Scientist: The target is a HicB family antitoxin from a Herbaspirillum type II toxin-antitoxin system: MELLLAIQKDENSVFGVTVPAIEGCFSWGDTLEEAVKNARDAIEMHLDATLEIGGEIGIANVELDEVKRNFENAHFVFIEIDDRKVDRSPERINISVPRFVLNKIDDYVETRHESRSGFLARAALRTISEESDIDNTTHAPA

The starting design is a 64-residue minibinder: MKVFKEALEEAKKLLESGEEDFGRLMYRFRNFLIRKAKEYKLSKREAQRFFTVMGILFPELKKQ

Predicted starting complex, target first:
Amino acid sequence: MELLLAIQKDENSVFGVTVPAIEGCFSWGDTLEEAVKNARDAIEMHLDATLEIGGEIGIANVELDEVKRNFENAHFVFIEIDDRKVDRSPERINISVPRFVLNKIDDYVETRHESRSGFLARAALRTISEESDIDNTTHAPA
Amino acid sequence: MKVFKEALEEAKKLLESGEEDFGRLMYRFRNFLIRKAKEYKLSKREAQRFFTVMGILFPELKKQ
Repeated sequence: MELLLAIQKDENSVFGVTVPAIEGCFSWGDTLEEAVKNARDAIEMHLDATLEIGGEIGIANVELDEVKRNFENAHFVFIEIDDRKVDRSPERINISVPRFVLNKIDDYVETRHESRSGFLARAALRTISEESDIDNTTHAPA
Repeated sequence: MKVFKEALEEAKKLLESGEEDFGRLMYRFRNFLIRKAKEYKLSKREAQRFFTVMGILFPELKKQ
């Protein structure tokens, strides 16, 4: 899908990015090109983090004329994002889990009225986020 | 973390300002976050995580 970016140079001598269709999605860059490149990473991280905490992905339809009123002196750029990043449709899968682990999961979710699949998705997203941070901060290549 | 506390306080201040244009609120909040990321010399990864957390939190505070 295509998303509109509103890019404005501000007091910080950088290009700040807002994504009008996604509330609270921000990034920045020192150049216009860098700001656009960083915006892709920001959108993906925002969507992943929203799902991790059980929030709703809200992607609004925005009109360019409406956005121009709200973002004065902005550069407007359309970018393409993978539809799979915004698709909340469940996919049925078959998995094998050690019985004692499954029992722990079932005991946990039953007392909280949470689904087994909901728990697994939330835990997986949390783990992926934490390992991504470790790979980028603690294991810098030479 | 001090930078998150400062951002939370700024979010509350912006929401109490009486500005009802959400786009303008987000613009001001984004500029504040960028300024703090530079002030605290956050790495690219740290800054983006900071923006993401506060960007998700800000609309939720507005709903209250």

Where do they meet?

Colleague: The binder's second and third helices lie against target strands bearing Gln8, Thr18, Phe26 and Trp28, and a target helix bearing Met45 and His46. Acidic target residues, including Glu23 and Asp133, border the site. All structures and binding effects here are computed, not measured.

Scientist: What about leucine in place of binder Phe22, which rests on target Glu23, with serine in place of Thr52, which lies against target Met45?

Colleague: Computed binding holds steady. Leu22 only grazes Glu23, and Ser52 meets target His46 instead. The starting sequence remains the working design.

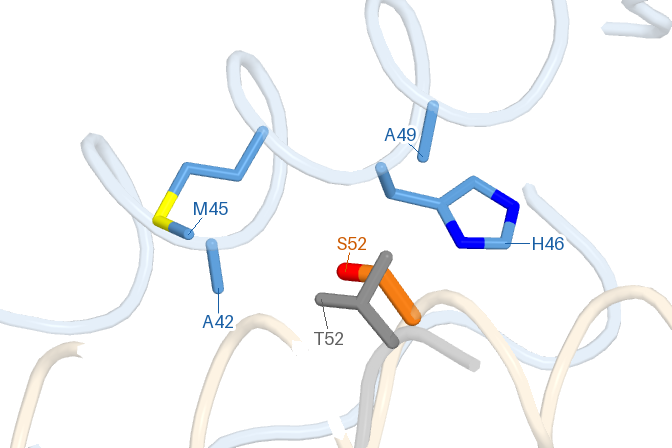
Serine in place of Thr52 near target Met45 and His46, with the old side chain gray, the new orange and target residues blue. Dashes in these pictures mark polar contacts in a single prediction; the text goes by what most predictions agree on, which may be fewer bonds.

Scientist: Binder Gln48 hydrogen-bonds to the backbone of target Phe26 and touches Ala42 and Met45. And glycine in its place?

Colleague: That mutant ranks lower, with no reliable placement on the target. Glycine probably costs both side-chain contact and helix stability.

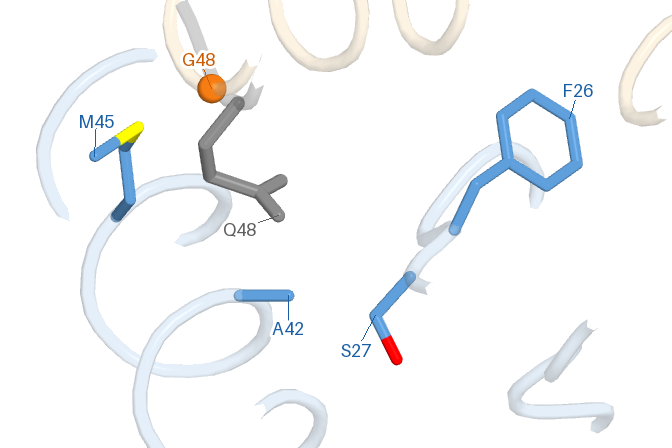
Glycine in place of Gln48, near target Phe26, Ala42 and Met45.

Scientist: Suppose aspartate replaces binder Thr52, beside target Met45, and glutamate replaces Pro59, against target Glu23?

Colleague: Computed binding goes down sharply, and the binding arrangement is uncertain. One acid may be buried against methionine while the other repels Glu23, but their effects can't be separated.

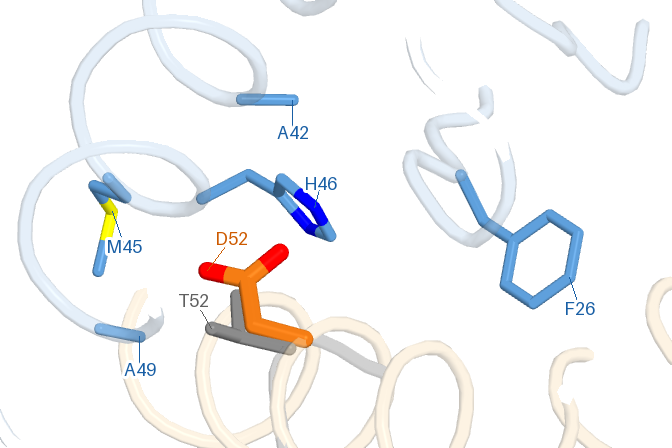
Aspartate in place of Thr52, near target Met45 and His46.

Scientist: How about aspartate in place of binder Met26, which touches target Phe26, plus serine in place of Met54, which has no lasting target contact?

Colleague: The prediction is about even. Asp26 still meets that ring, and binder Phe29 joins it, so methionine seems dispensable there. The working design is unchanged.

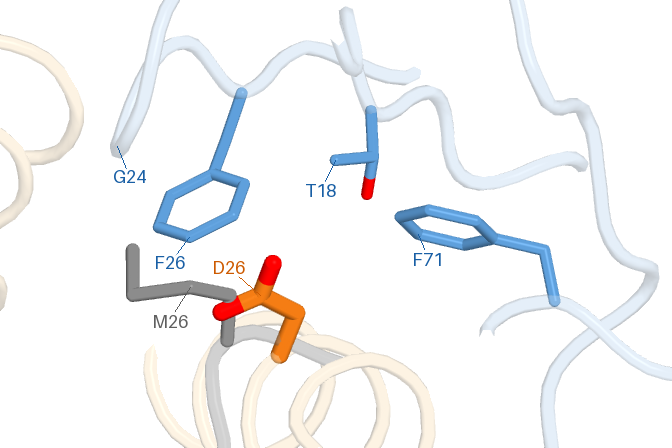
Aspartate in place of Met26, near target Thr18 and Phe26.

Scientist: And valine in place of binder Ile56, which sits on target Ala49?

Colleague: It ranks level and isn't kept. Valine reaches target His46 and Ile53, apparently a fair exchange for the shorter branched side chain.

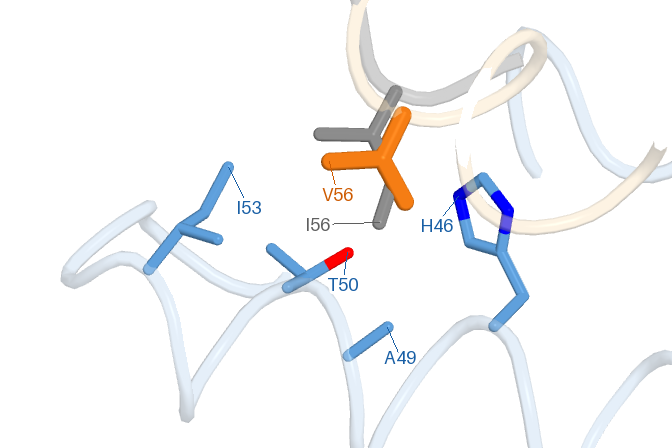
Valine in place of Ile56, near target His46, Ala49 and Ile53.

Scientist: Binder Lys44 hydrogen-bonds to target Asn38. What does arginine do there?

Colleague: It comes out ahead in the prediction and becomes the working design. Arg44 lies against target Trp28 and Asn38 and hydrogen-bonds to the Trp28 backbone. Its flat guanidinium group can cover an aromatic surface while donating hydrogen bonds, which likely explains the gain.

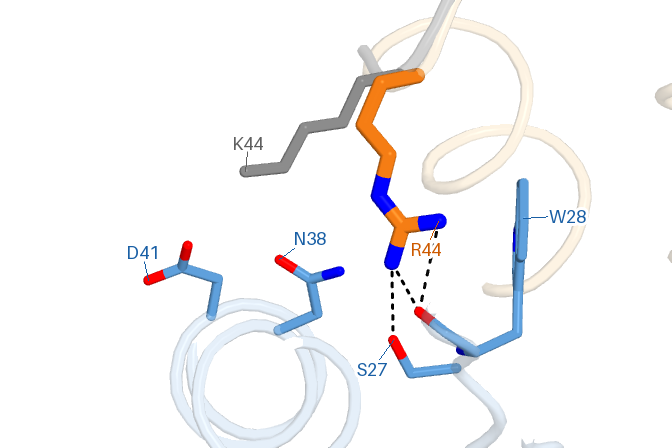
Arginine in place of Lys44, near target Trp28 and Asn38.

Scientist: Binder Gln48 now hydrogen-bonds to target Ser27 as well as Phe26, and Pro59 still touches target Glu23. What about aspartate at 48 with isoleucine at 59?

Colleague: The score sees little difference, so neither is adopted. Asp48 retains only the Met45 contact, while Ile59 covers target Glu23 and Gly24. Either isoleucine compensates, or glutamine's hydrogen bonds aren't essential.

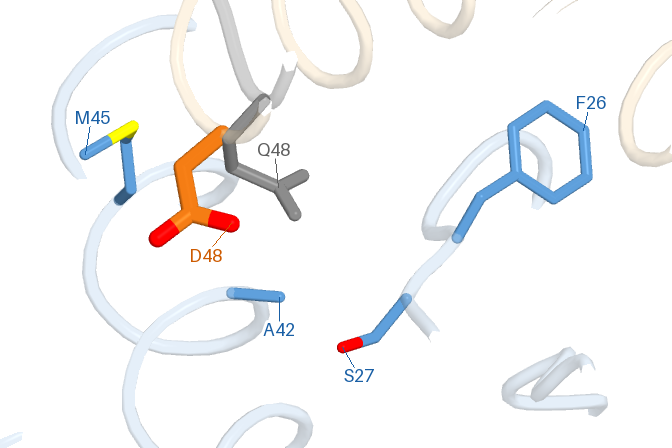
Aspartate in place of Gln48, near target Phe26, Ser27 and Met45.

Scientist: Binder Tyr27 touches target Gln8 and Asp10, while Arg30 lies across the strands, hydrogen-bonding to target Gln8 and Thr18. What if they become histidine and threonine, respectively?

Colleague: That mutant is inferior by the score. His27 keeps Gln8, but Thr30 touches only target Phe26. Losing arginine's reach and hydrogen bonds is a plausible cause, though histidine may contribute.

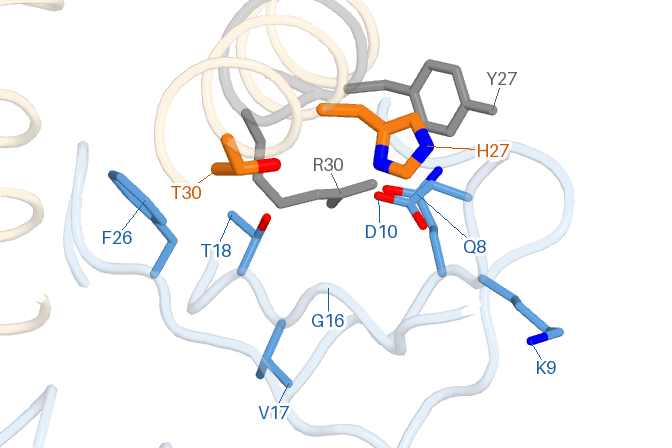
Histidine in place of Tyr27 and threonine in place of Arg30, near target Gln8, Asp10, Thr18 and Phe26.

Scientist: Take the same Tyr27, and Pro59 beside target Glu23. How does the binder fare with arginine at 27 and valine at 59?

Colleague: Computed binding goes up, and both swaps enter the working design. Arg27 keeps target Gln8 and hydrogen-bonds to the backbone of target Lys9, while Val59 stays on Glu23. Positive charge may suit nearby target Asp10, and replacing proline may steady the helix. Neither swap can take sole credit.

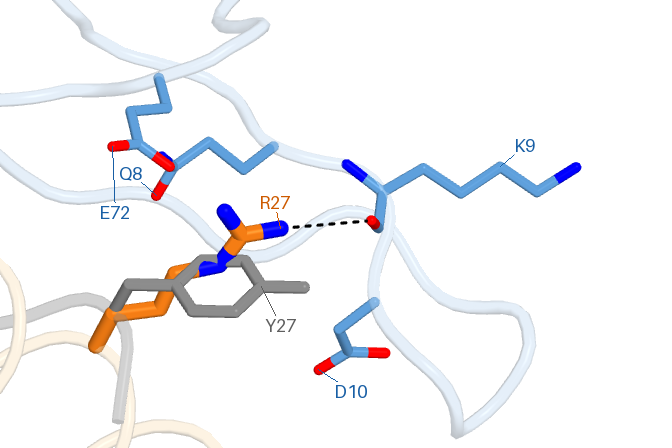
Arginine in place of Tyr27, near target Gln8, Lys9 and Asp10.

Scientist: Binder Lys38 just brushes target Asn12, Val14, Trp28 and Asp30. What about alanine in its place?

Colleague: The ranking hardly moves, and lysine stays. Alanine makes no persistent contact, suggesting those glancing touches add little.

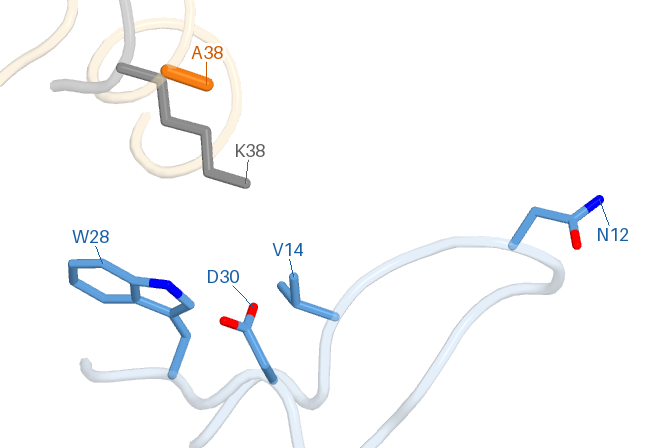
Alanine in place of Lys38, near target Asn12, Val14, Trp28 and Asp30.

Scientist: Consider methionine in place of binder Arg30, which hydrogen-bonds to target Gln8 and Thr18, with serine in place of Gln48, which does so to target Phe26 and Ser27.

Colleague: It comes out far behind in the prediction. Met30 covers target Gly16, Val17, Thr18 and Phe26, and Ser48 touches Met45, but both sets of hydrogen bonds vanish. Packing alone seems a poor substitute. The earlier Asp48 mutant held level, which casts suspicion on losing Arg30 without isolating it.

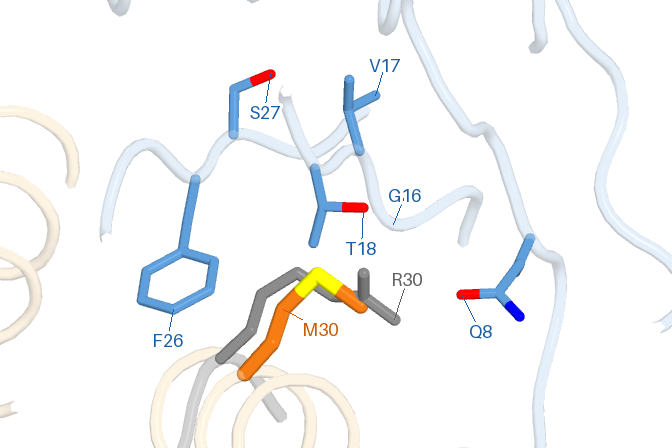
Methionine in place of Arg30, near target Gln8, Thr18 and Phe26.

Scientist: Binder Phe51 lies on target Phe26, Ser27 and Trp28, and Ile56 on target His46 and Ala49. What about leucine at 51 with serine at 56?

Colleague: This mutant ranks higher and takes over as the working design. Leu51 keeps all three partners, whereas Ser56 merely skims target Gly24 and His46. Binder Arg44 regains its hold on Trp28, and Asn31 hydrogen-bonds to target Asp10. Smaller leucine may let its neighbors settle, though the swaps come together.

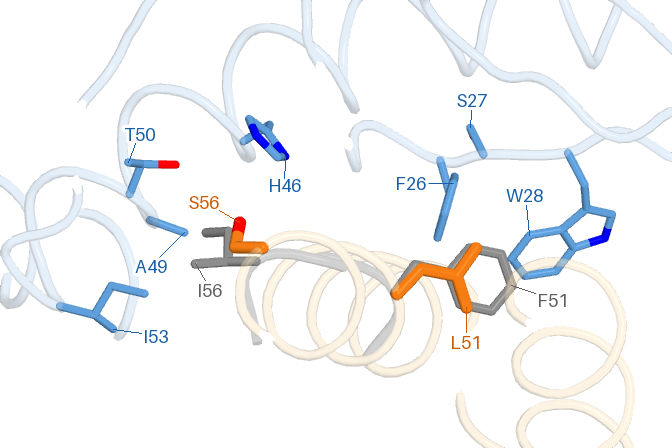
Leucine in place of Phe51 and serine in place of Ile56, near target Phe26, Trp28, His46 and Ala49.

Scientist: Then serine in place of binder Met26, against target Phe26, with isoleucine back in place of that lightly touching Ser56?

Colleague: The pair is superior by the score, and both are carried forward. Ser26 still touches Phe26, and Ile56 covers target His46, Ala49 and Thr50. Restored nonpolar packing is a reasonable explanation, but Ser26 could also help.

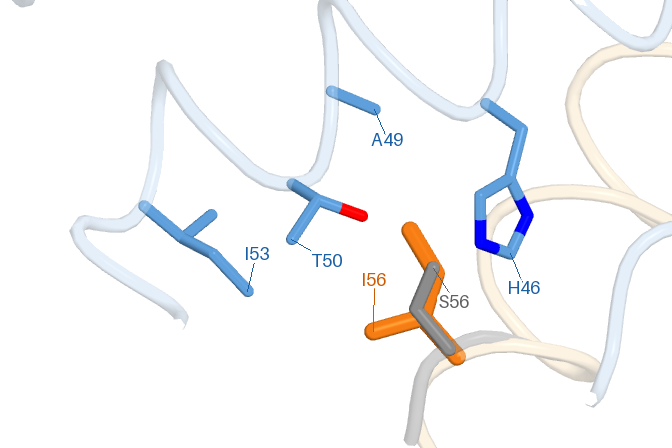
Isoleucine in place of Ser56, near target His46, Ala49 and Thr50.

Scientist: Binder Arg35 makes only faint contact with target Glu11 and Asn12. What does glutamate in its place do?

Colleague: Computed binding is essentially unchanged, so arginine remains. Glu35 has no regular partner and is probably too peripheral for its charge to matter.

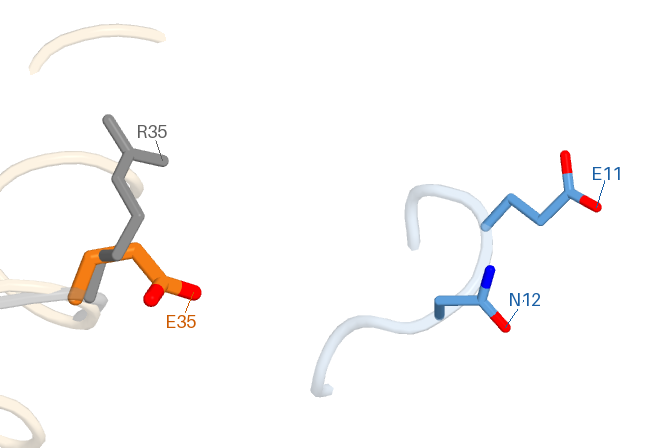
Glutamate in place of Arg35, near target Glu11 and Asn12.

Scientist: Target Glu23 touches binder Phe22 and forms a salt bridge with binder Lys62. What about isoleucine at 22 and glycine at 62?

Colleague: It ties with the working design, which stands. Ile22 grazes target Glu23 and Asn70, and the bridge disappears. Water competes for exposed charges, so that bridge may be worth little.

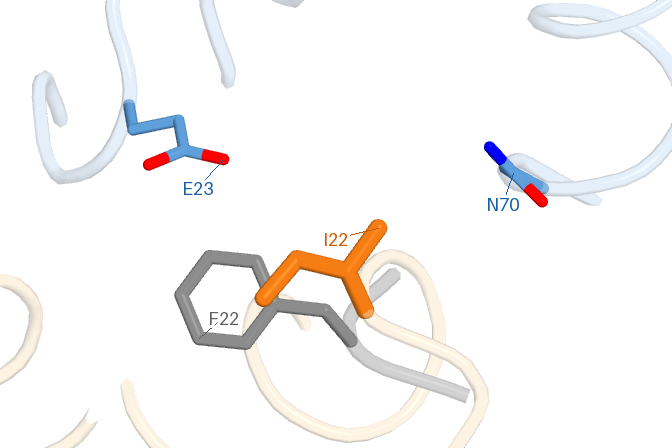
Isoleucine in place of Phe22, near target Glu23 and Asn70.

Scientist: And glutamine in place of binder Arg49, which pairs with target Asp133, plus alanine in place of Val59, on target Glu23?

Colleague: Neither ahead nor behind in the prediction, and not retained. Gln49 rests on target Met45, Ala59 keeps Glu23, and binder Arg35 forms a salt bridge with target Glu11. These contacts may offset the lost charge pair.

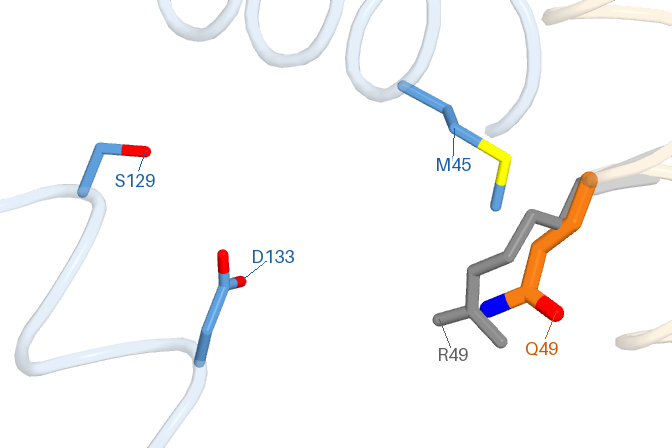
Glutamine in place of Arg49, near target Met45 and Asp133.

Scientist: Binder Lys38 now forms a salt bridge with target Asp30. How does arginine compare?

Colleague: It ranks about the same, so lysine stays. Arginine makes the same bridge, apparently adding nothing.

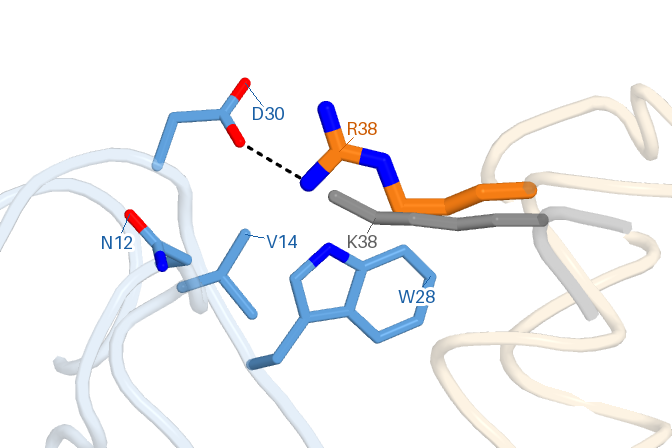
Arginine in place of Lys38, near target Trp28 and Asp30.

Scientist: Which design is best overall?

Colleague: The one carrying Ser26, Arg27, Arg44, Leu51 and Val59, which ranks far higher than the start and has a confidently predicted interface: MKVFKEALEEAKKLLESGEEDFGRLSRRFRNFLIRKAKEYKLSRREAQRFLTVMGILFVELKKQ

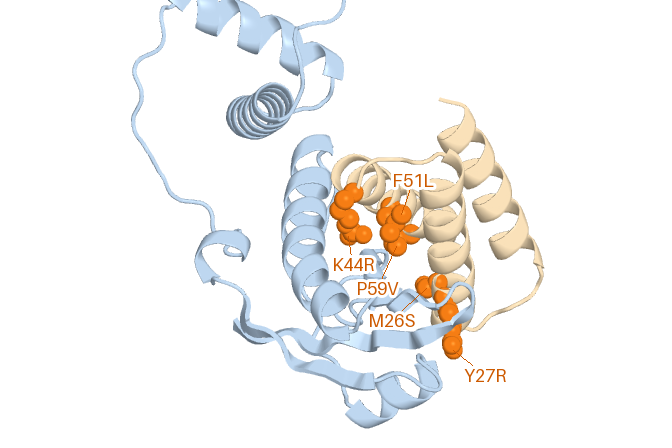
The final complex, with the target pale blue, the binder pale orange and side chains that differ from the start as orange spheres.

Scientist: So what does this target want from a binder?

Colleague: The predictions favor long hydrogen-bonding side chains over its strands. Binder Arg30 reaches target Gln8, Thr18 and Asp10, and Arg44 covers target Trp28, the only gain traced to a single swap. Arg27 complements target Asp10, and Gln48 reaches target Phe26 and Ser27, although one mutant with aspartate there holds level.

They also favor medium-sized nonpolar side chains: binder Leu51 on target Phe26 and Trp28, and isoleucine or valine at 56 against the helix bearing target His46. Binder position 26 can be small and polar, 59 accepts several nonpolar residues, and the outer charges at 35, 38, 49 and 62 look negotiable. The changes to avoid are glycine at 48, acids at 52 and 59 together, and giving up Arg30, since both mutants lacking it fall behind in the prediction.